Researcher: A loop histidine beside a proline marks this site on the DUF3888 domain-containing protein from Paenibacillus sp. NEAU-GSW1.

The target is: MKKTLIMLVIFGTFFSCFTDVNAKPTNDNQVNCDTLEAMFITLLNPLSVEIILERIGGQGMSYSLSDAKILDIERPEVGGFRFITTIRYNSYTGPHNPPYGIEILTYDITASGAKLLNYTHKIIN

The starting minibinder is: MTLREKVRDPRNRRYYRRRGRRFLRQYLENRDDYSPGDRAQQLVAIALYSGFPKPYEGSPEELQRYVRRQ

In silico complex, binder last:
């Protein structure tokens, strides 16, 4: 009869050895969307620079990366890896002087790379 | 024909080199008007116009020396 009580006491003391050590959850966090956008625009810029500067460079214009924005992403097929992506760039003359402009590029992005579908250039004023 | 191909064409080279030098001068005279990202973009543009022989990798000093020797 007394042996049963002793086993219960011994069993109760083992619970203090459990430590709930979670790996630091920092790697569970999603990438910051603004940073991902900037990184994506940077990756794409070797294509955009040739397209935009061919259009506006002769006018002494250039464009900003720091305020470039993704306006839209269309994914035509669910689970597919084709993305129709529209990006706005803001352009300027000389060292950030007027006339200013808007450069809107639409890319077809696949595993094979990016292809320009459309380009609209407008002077602001 | 891409802008890079046009820059490499001997018939166009002097035209684009002049544009590259103008952009470099404007960049150097007005650096405070550029954010870090816009400075990087201007240097990419200058490298493109100047026909820099390798992908530009962020050494402004190397690029400036190349442009000035043209």
């Amino acid at each position: 009869m007394k042996k049963t009580l002793i086993m219960l006491v011994i069993f109760g003391t083992f619970f203090s050895c459990f430590t709930d050590v979670n790996a630091k959850p920092t790697n569970d966090n999603q990438v910051n969307c603004d940073t991902l956008e900037a990184m994506f625009i940077t990756l794409l810029n070797p294509l955009s620079v040739e397209i935009i500067l061919e259009r506006i460079g002769g006018q002494g214009m250039s464009y900003s990366l720091s305020d470039a924005k993704i306006l839209d992403i269309e994914r035509p097929e669910v689970g597919g890896f084709r993305f129709i992506t529209t990006i706005r760039y803001n352009s300027y003359t000389g060292p950030h002087n007027p006339p200013y402009g808007i450069e809107i590029l639409t890319y077809d992005i696949t595993a094979s790379g990016a292809k320009l579908l459309n380009y609209t250039h407008k002077i602001i004023n | 024909m891409t802008l890079r191909e046009k820059v490499r064409d001997p018939r166009n080279r002097r035209y684009y080199r002049r544009r590259g030098r103008r952009f470099l001068r404007q960049y150097l005279e007005n650096r405070d008007d550029y954010s870090p990202g816009d400075r990087a973009q201007q240097l990419v543009a200058i490298a493109l116009y100047s026909g820099f022989p390798k992908p530009y990798e962020g050494s402004p000093e190397e690029l400036q020396r190349y442009v000035r020797r043209q």

How do they meet?

Modeller: Structures and outcomes here are all predictions, with no binding measurements behind them. The binder's first helix meets target Glu50, Leu53 and Glu54. Its second runs past a glycine-rich loop toward Pro95 and His96, and its third spans the target's helix and the strand carrying Ser62.

Researcher: Would phenylalanine in place of binder Tyr49 disrupt binding?

Modeller: Yes, predicted binding weakens. The ring keeps target Leu53 and adds Gly57, but binder Arg4 loses its salt bridge to target Glu50. How removing a hydroxyl causes that is unclear.

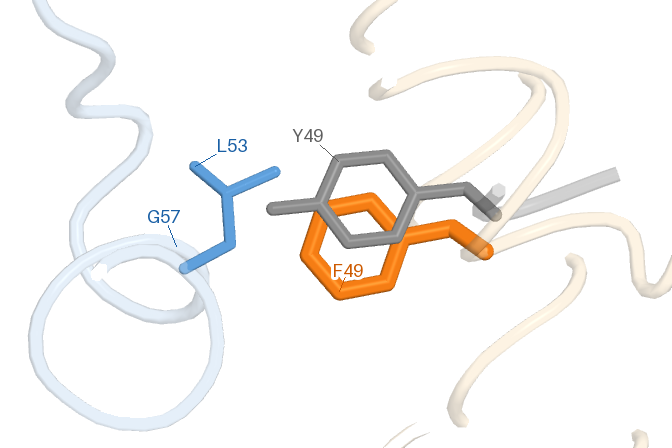
Phenylalanine in place of Tyr49 near target Leu53 and Gly57, with old side chains gray, new ones orange and target residues blue. Each close-up shows one of several predicted models, with close polar atoms joined by dashes; the text follows the consensus of the predictions, so the two can differ.

Researcher: Does leucine in place of Ser35 make the binder less effective?

Modeller: Yes, far less, in the prediction. Serine only grazes target Ser66, yet leucine leaves no reliable bound arrangement. This binder loop may need a small or polar residue.

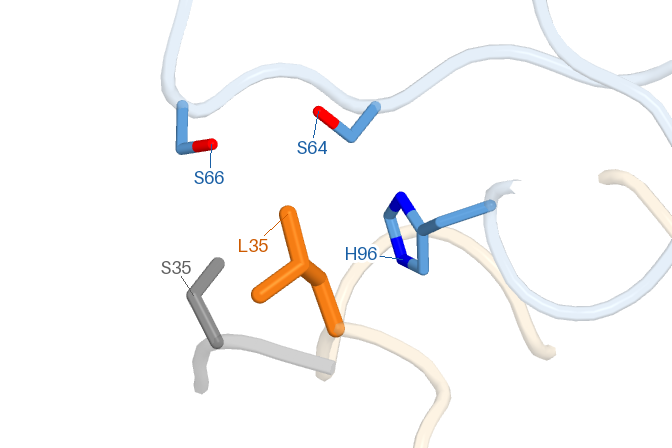
Leucine in place of Ser35, with target Ser64, Ser66 and His96.

Researcher: If lysine in place of binder Asp33 were the only difference, would binding stay the same?

Modeller: No, it is predicted to increase. Aspartate hardly reaches target His96, whereas lysine rests against Pro95, its long hydrocarbon stem plausibly suiting that ring. This design becomes the incumbent, the one to beat.

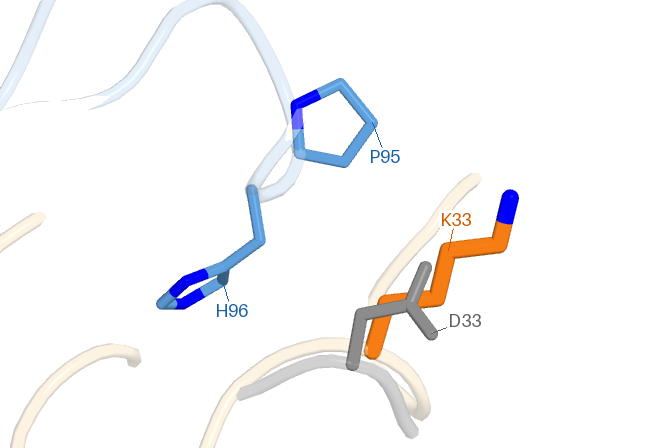
Lysine in place of Asp33, with target Pro95 and His96.

Researcher: Is binding enhanced by glutamate in place of binder Phe23?

Modeller: No, modelled binding is essentially unaltered. The ring's contact with target Gly60 goes, and glutamate finds no lasting partner, suggesting that contact contributes little. Phe23 stays.

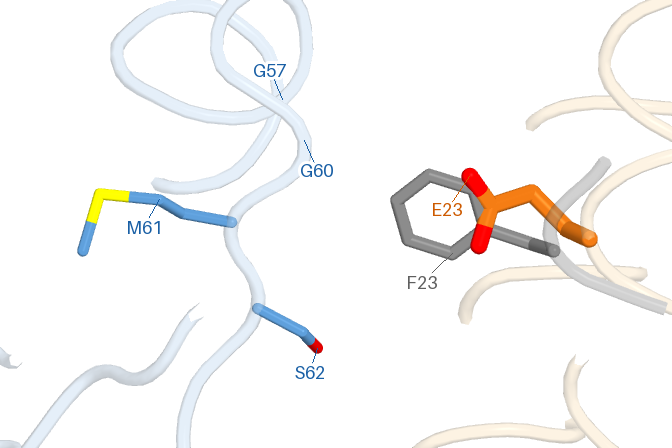
Glutamate in place of Phe23, with target Gly57, Gly60 and Ser62.

Researcher: In which direction does arginine in place of Phe23 push binding?

Modeller: Nowhere much, as computed. Arginine hydrogen-bonds to target Ser62 and the backbone of Gly57 and Met61, perhaps only repaying the cost of shedding water. The incumbent stands.

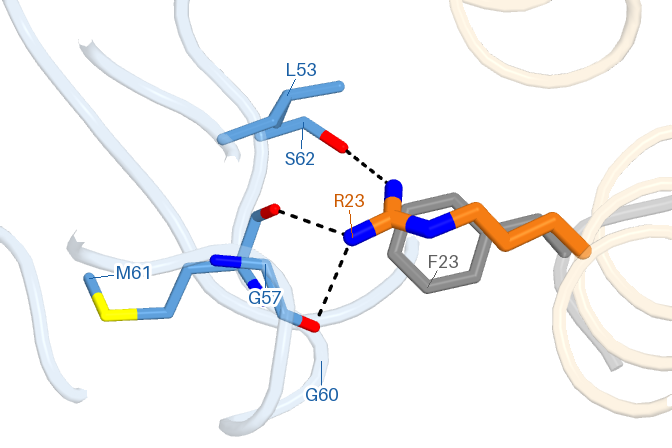
Arginine in place of Phe23, with target Gly57, Met61 and Ser62.

Researcher: I'd welcome your opinion on glutamate in place of binder Arg19 with aspartate in place of Gln26. Affinity up or down?

Modeller: Predicted affinity goes sharply down. Position 19 slips from resting on target Gly57 to brushing it, and position 26 loses its faint touch on Gly94. Acids may suit these loops' backbone carbonyls poorly, but I can't apportion the blame.

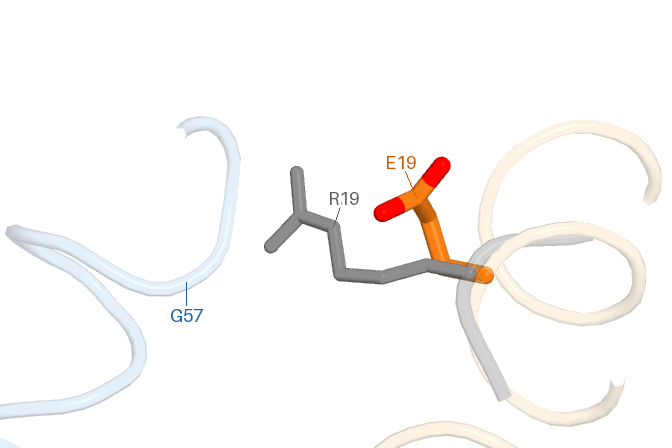
Glutamate in place of Arg19 near target Gly57, with the old binder laid onto the new pose.

Researcher: Would proline in place of binder Leu3, with arginine in place of Tyr49, disrupt binding?

Modeller: Yes, severely: the prediction finds no dependable complex. Both original residues lie against target Leu53, and Leu3's backbone hydrogen-bonds to Glu50. Proline lacks the amide hydrogen for that, while arginine brings charge to a nonpolar contact. Either could be responsible.

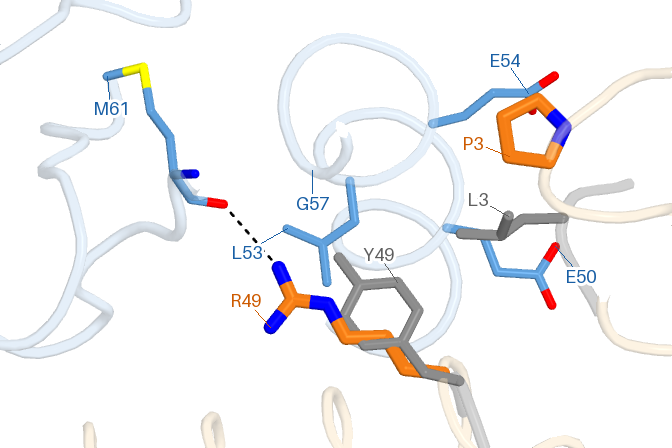
Proline in place of Leu3 and arginine in place of Tyr49, with target Glu50, Leu53 and Glu54.

Researcher: With Lys33 present, does phenylalanine in place of Tyr49 make the binder less effective?

Modeller: Yes, it is again predicted to be less effective. The ring still meets target Leu53, and in both backgrounds binder Gln41 leaves target Leu65. The third helix may sit differently, though the hydroxyl's role remains unexplained.

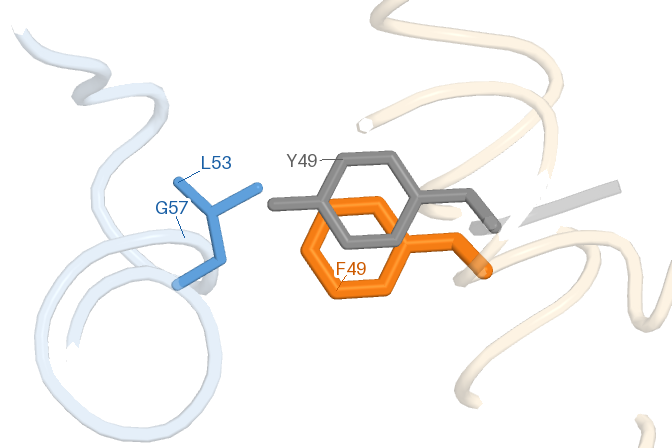
Phenylalanine in place of Tyr49, with target Leu53 and Gly57.

Researcher: If arginine in place of Phe23 and glycine in place of Leu48 were the only differences from the incumbent, would binding hold?

Modeller: No, it is expected to fall steeply. Binder Arg23 makes the same bonds as when it was neutral alone, which points to glycine. It gives up Leu48's packing against target Val49 and Glu50, and may also loosen the helix.

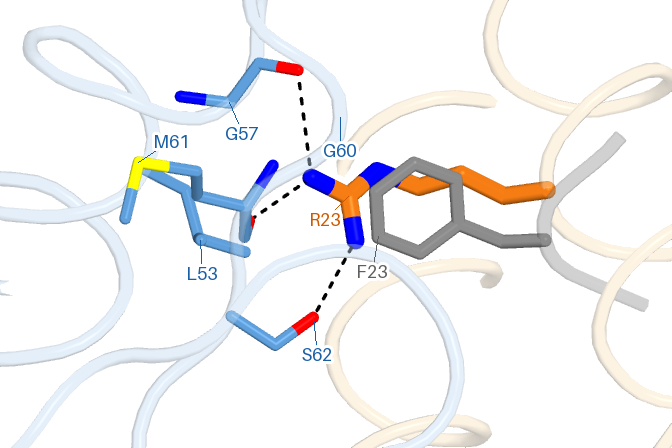
Arginine in place of Phe23, with target Gly57, Met61 and Ser62.

Researcher: Is binding enhanced by arginine in place of binder Gln41?

Modeller: No, predicted binding is diminished. Arginine keeps contact with target Tyr63 and Leu65 but trades the hydrogen bond to Asn45 for one to Ser62. Binder Tyr34 also leaves target Tyr92 and Pro95, so the longer side chain may unsettle the fit.

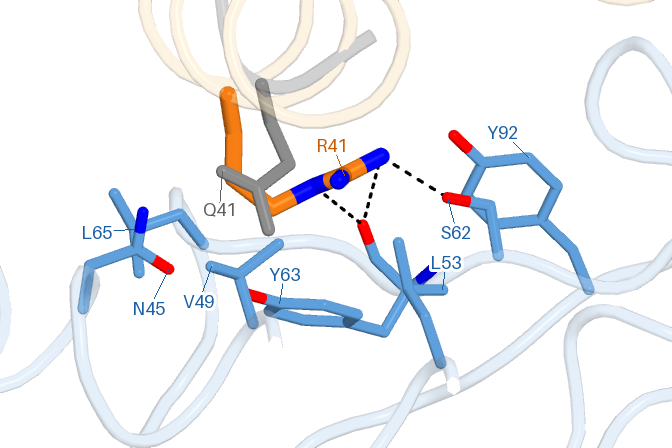
Arginine in place of Gln41, with target Asn45, Ser62, Tyr63 and Leu65.

Researcher: Which way do glutamine in place of binder Arg19 and histidine in place of Tyr34 push binding?

Modeller: Steeply downward, in the model. Glutamine only skims target Gly57 and Gly58. Histidine retains tyrosine's contacts with target Tyr92, Pro95 and His96, even adding a hydrogen bond to His96. Binder Arg4 loses its backbone bond to target Glu50, but the contacts don't single out either replacement.

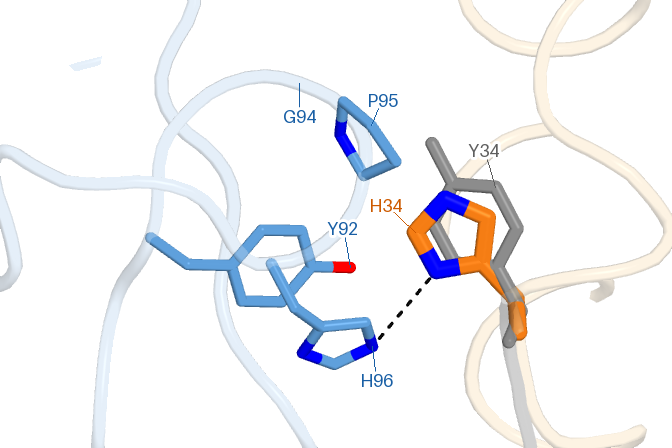
Histidine in place of Tyr34, with target Tyr92, Pro95 and His96.

Researcher: What's your view of proline in place of binder Lys33 with alanine in place of Val44: up or down?

Modeller: Down, by prediction. Position 33 lets go of target Pro95, and alanine falls short of target Val49, where valine packed. Binder Tyr34 also loses target Tyr92 and Pro95. Lost nonpolar contact at either position could explain it.

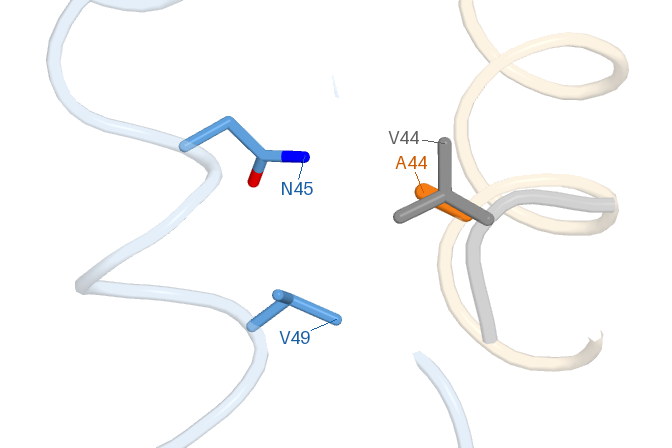
Alanine in place of Val44, with target Asn45 and Val49.

Researcher: Would asparagine in place of binder Leu3 disrupt binding?

Modeller: Yes, predicted binding suffers heavily. Asparagine touches target Glu54 and bonds to Glu50's backbone, but abandons Leu53. Binder Leu48 also comes off target Val49. I infer that a polar amide cannot hold this hydrophobic cluster together.

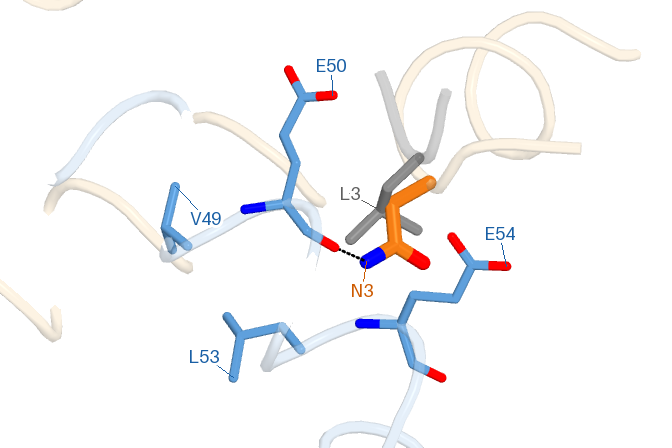
Asparagine in place of Leu3, with target Val49, Glu50, Leu53 and Glu54.

Researcher: Does glutamine in place of Arg19, with threonine in place of Asp38, make the binder less effective?

Modeller: Yes, less effective as modelled. Glutamine again only skims the target's glycine loop. Threonine keeps aspartate's partners, target Ser64 and His96, and adds Tyr92, but drops the bond to Leu65's backbone. Both replacements remove a charge, and their effects can't be separated.

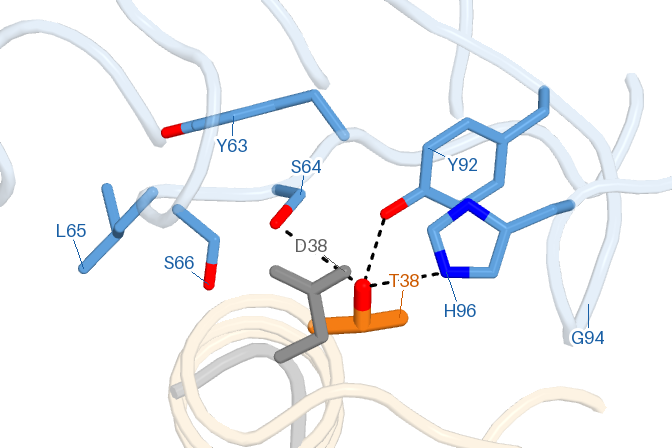
Threonine in place of Asp38, with target Ser64, Leu65, Tyr92 and His96.

Researcher: With only aspartate in place of binder Lys33 and arginine in place of Tyr49, would binding stay the same?

Modeller: No, it is predicted to drop drastically, with no trustworthy placement on the target. The starting design docks with Asp33, so Arg49 is implicated, presumably because it serves target Leu53 poorly compared with an aromatic ring.

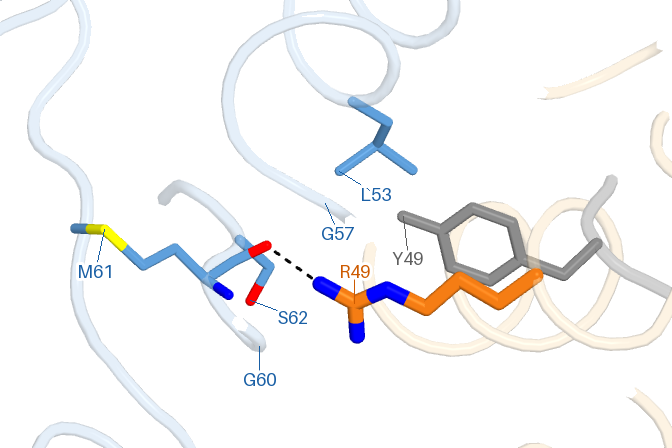
Arginine in place of Tyr49, with target Leu53 and Gly57.

Researcher: Is binding enhanced by alanine in place of binder Leu3 with asparagine in place of Gln41?

Modeller: No, computed binding is diminished. Asparagine keeps glutamine's target partners, Asn45, Tyr63 and Leu65. Alanine loses target Leu53 and the backbone bond to Glu50. That echoes the earlier trouble at position 3, although neither replacement is isolated here.

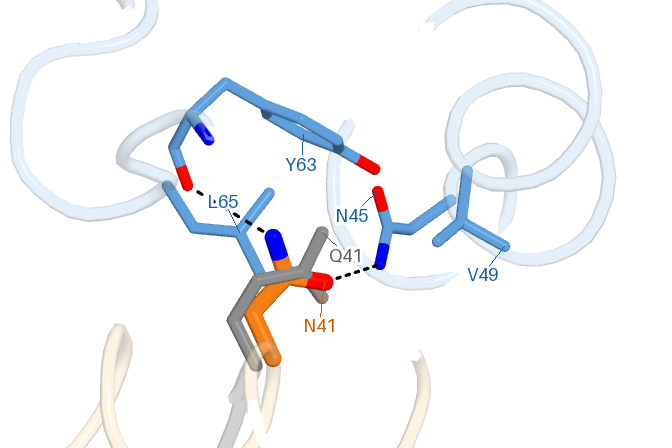
Asparagine in place of Gln41, with target Asn45, Tyr63 and Leu65.

Researcher: In which direction do arginine in place of binder Phe23 and glutamate in place of Ala45 push binding?

Modeller: Upward, in the prediction. Alanine scarcely reaches target Leu53, while glutamate lies against it and hydrogen-bonds to Ser62. Arginine bonds to target Ser62 and the Gly57 and Met61 backbone. Since arginine alone was neutral, glutamate seems to make the difference, possibly helped by the opposite charge nearby. Both join Lys33 in the new incumbent.

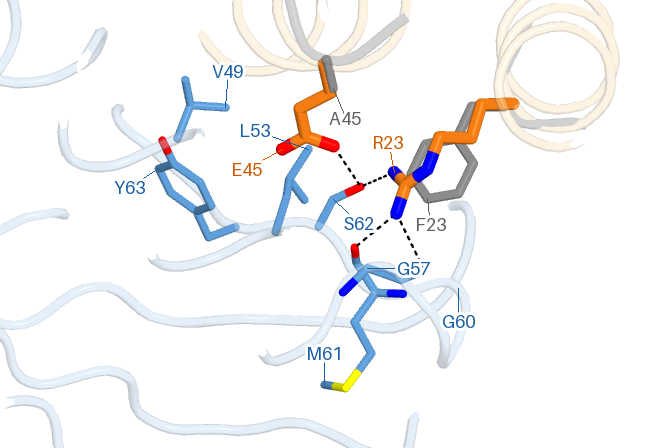
Arginine in place of Phe23 and glutamate in place of Ala45, with target Leu53, Gly57, Met61 and Ser62.

Researcher: How about tryptophan in place of binder Asp38: affinity up or down?

Modeller: Predicted affinity goes down. Tryptophan rests on target His96 and bonds to Tyr92, but forfeits aspartate's hydrogen bonds to Ser64 and His96. A compact polar group seems to fit better.

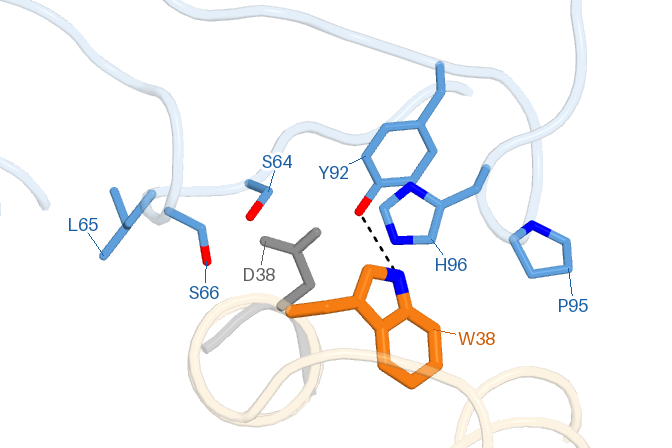
Tryptophan in place of Asp38, with target Ser64, Tyr92 and His96.

Researcher: Which design comes out best overall?

Modeller: The one carrying Lys33, Arg23 and Glu45. It is predicted to bind better than the start, with a confidently modelled interface, although Lys33's contact with target Pro95 is no longer evident.

Its sequence is: MTLREKVRDPRNRRYYRRRGRRRLRQYLENRDKYSPGDRAQQLVEIALYSGFPKPYEGSPEELQRYVRRQ

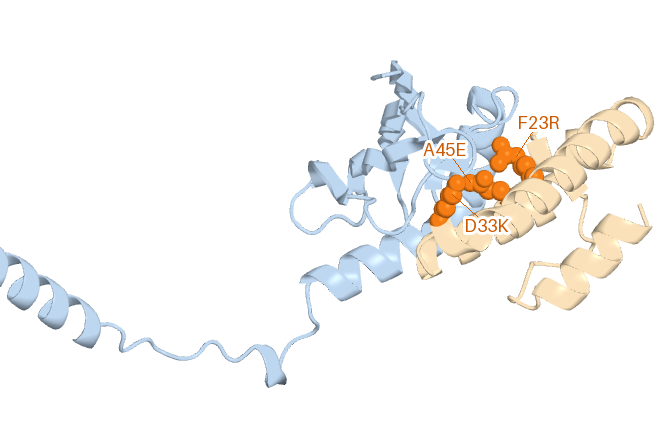
The final complex, with the target pale blue, the binder pale orange and side chains that differ from the start as orange spheres.

Researcher: So what does this target want from a binder?

Modeller: The predictions favor nonpolar cover for target Val49 and Leu53, supplied by binder Leu3, Leu48, Tyr49 and probably Val44, with Arg4 and Lys6 pairing with target Glu50 and Glu54. Along the target's strand and the loop after it, they favor well-fitted polar side chains: binder Gln41, Asp38, and Glu45 together with Arg23. Near target Pro95 they prefer binder Lys33 to aspartate. Binder Tyr34 and Arg19 look worth keeping, though their replacements were never tested alone.

On the binder, the predictions argue against asparagine at 3, glycine at 48, arginine at 41 or 49, phenylalanine at 49, and bulky hydrophobic residues at 35 or 38.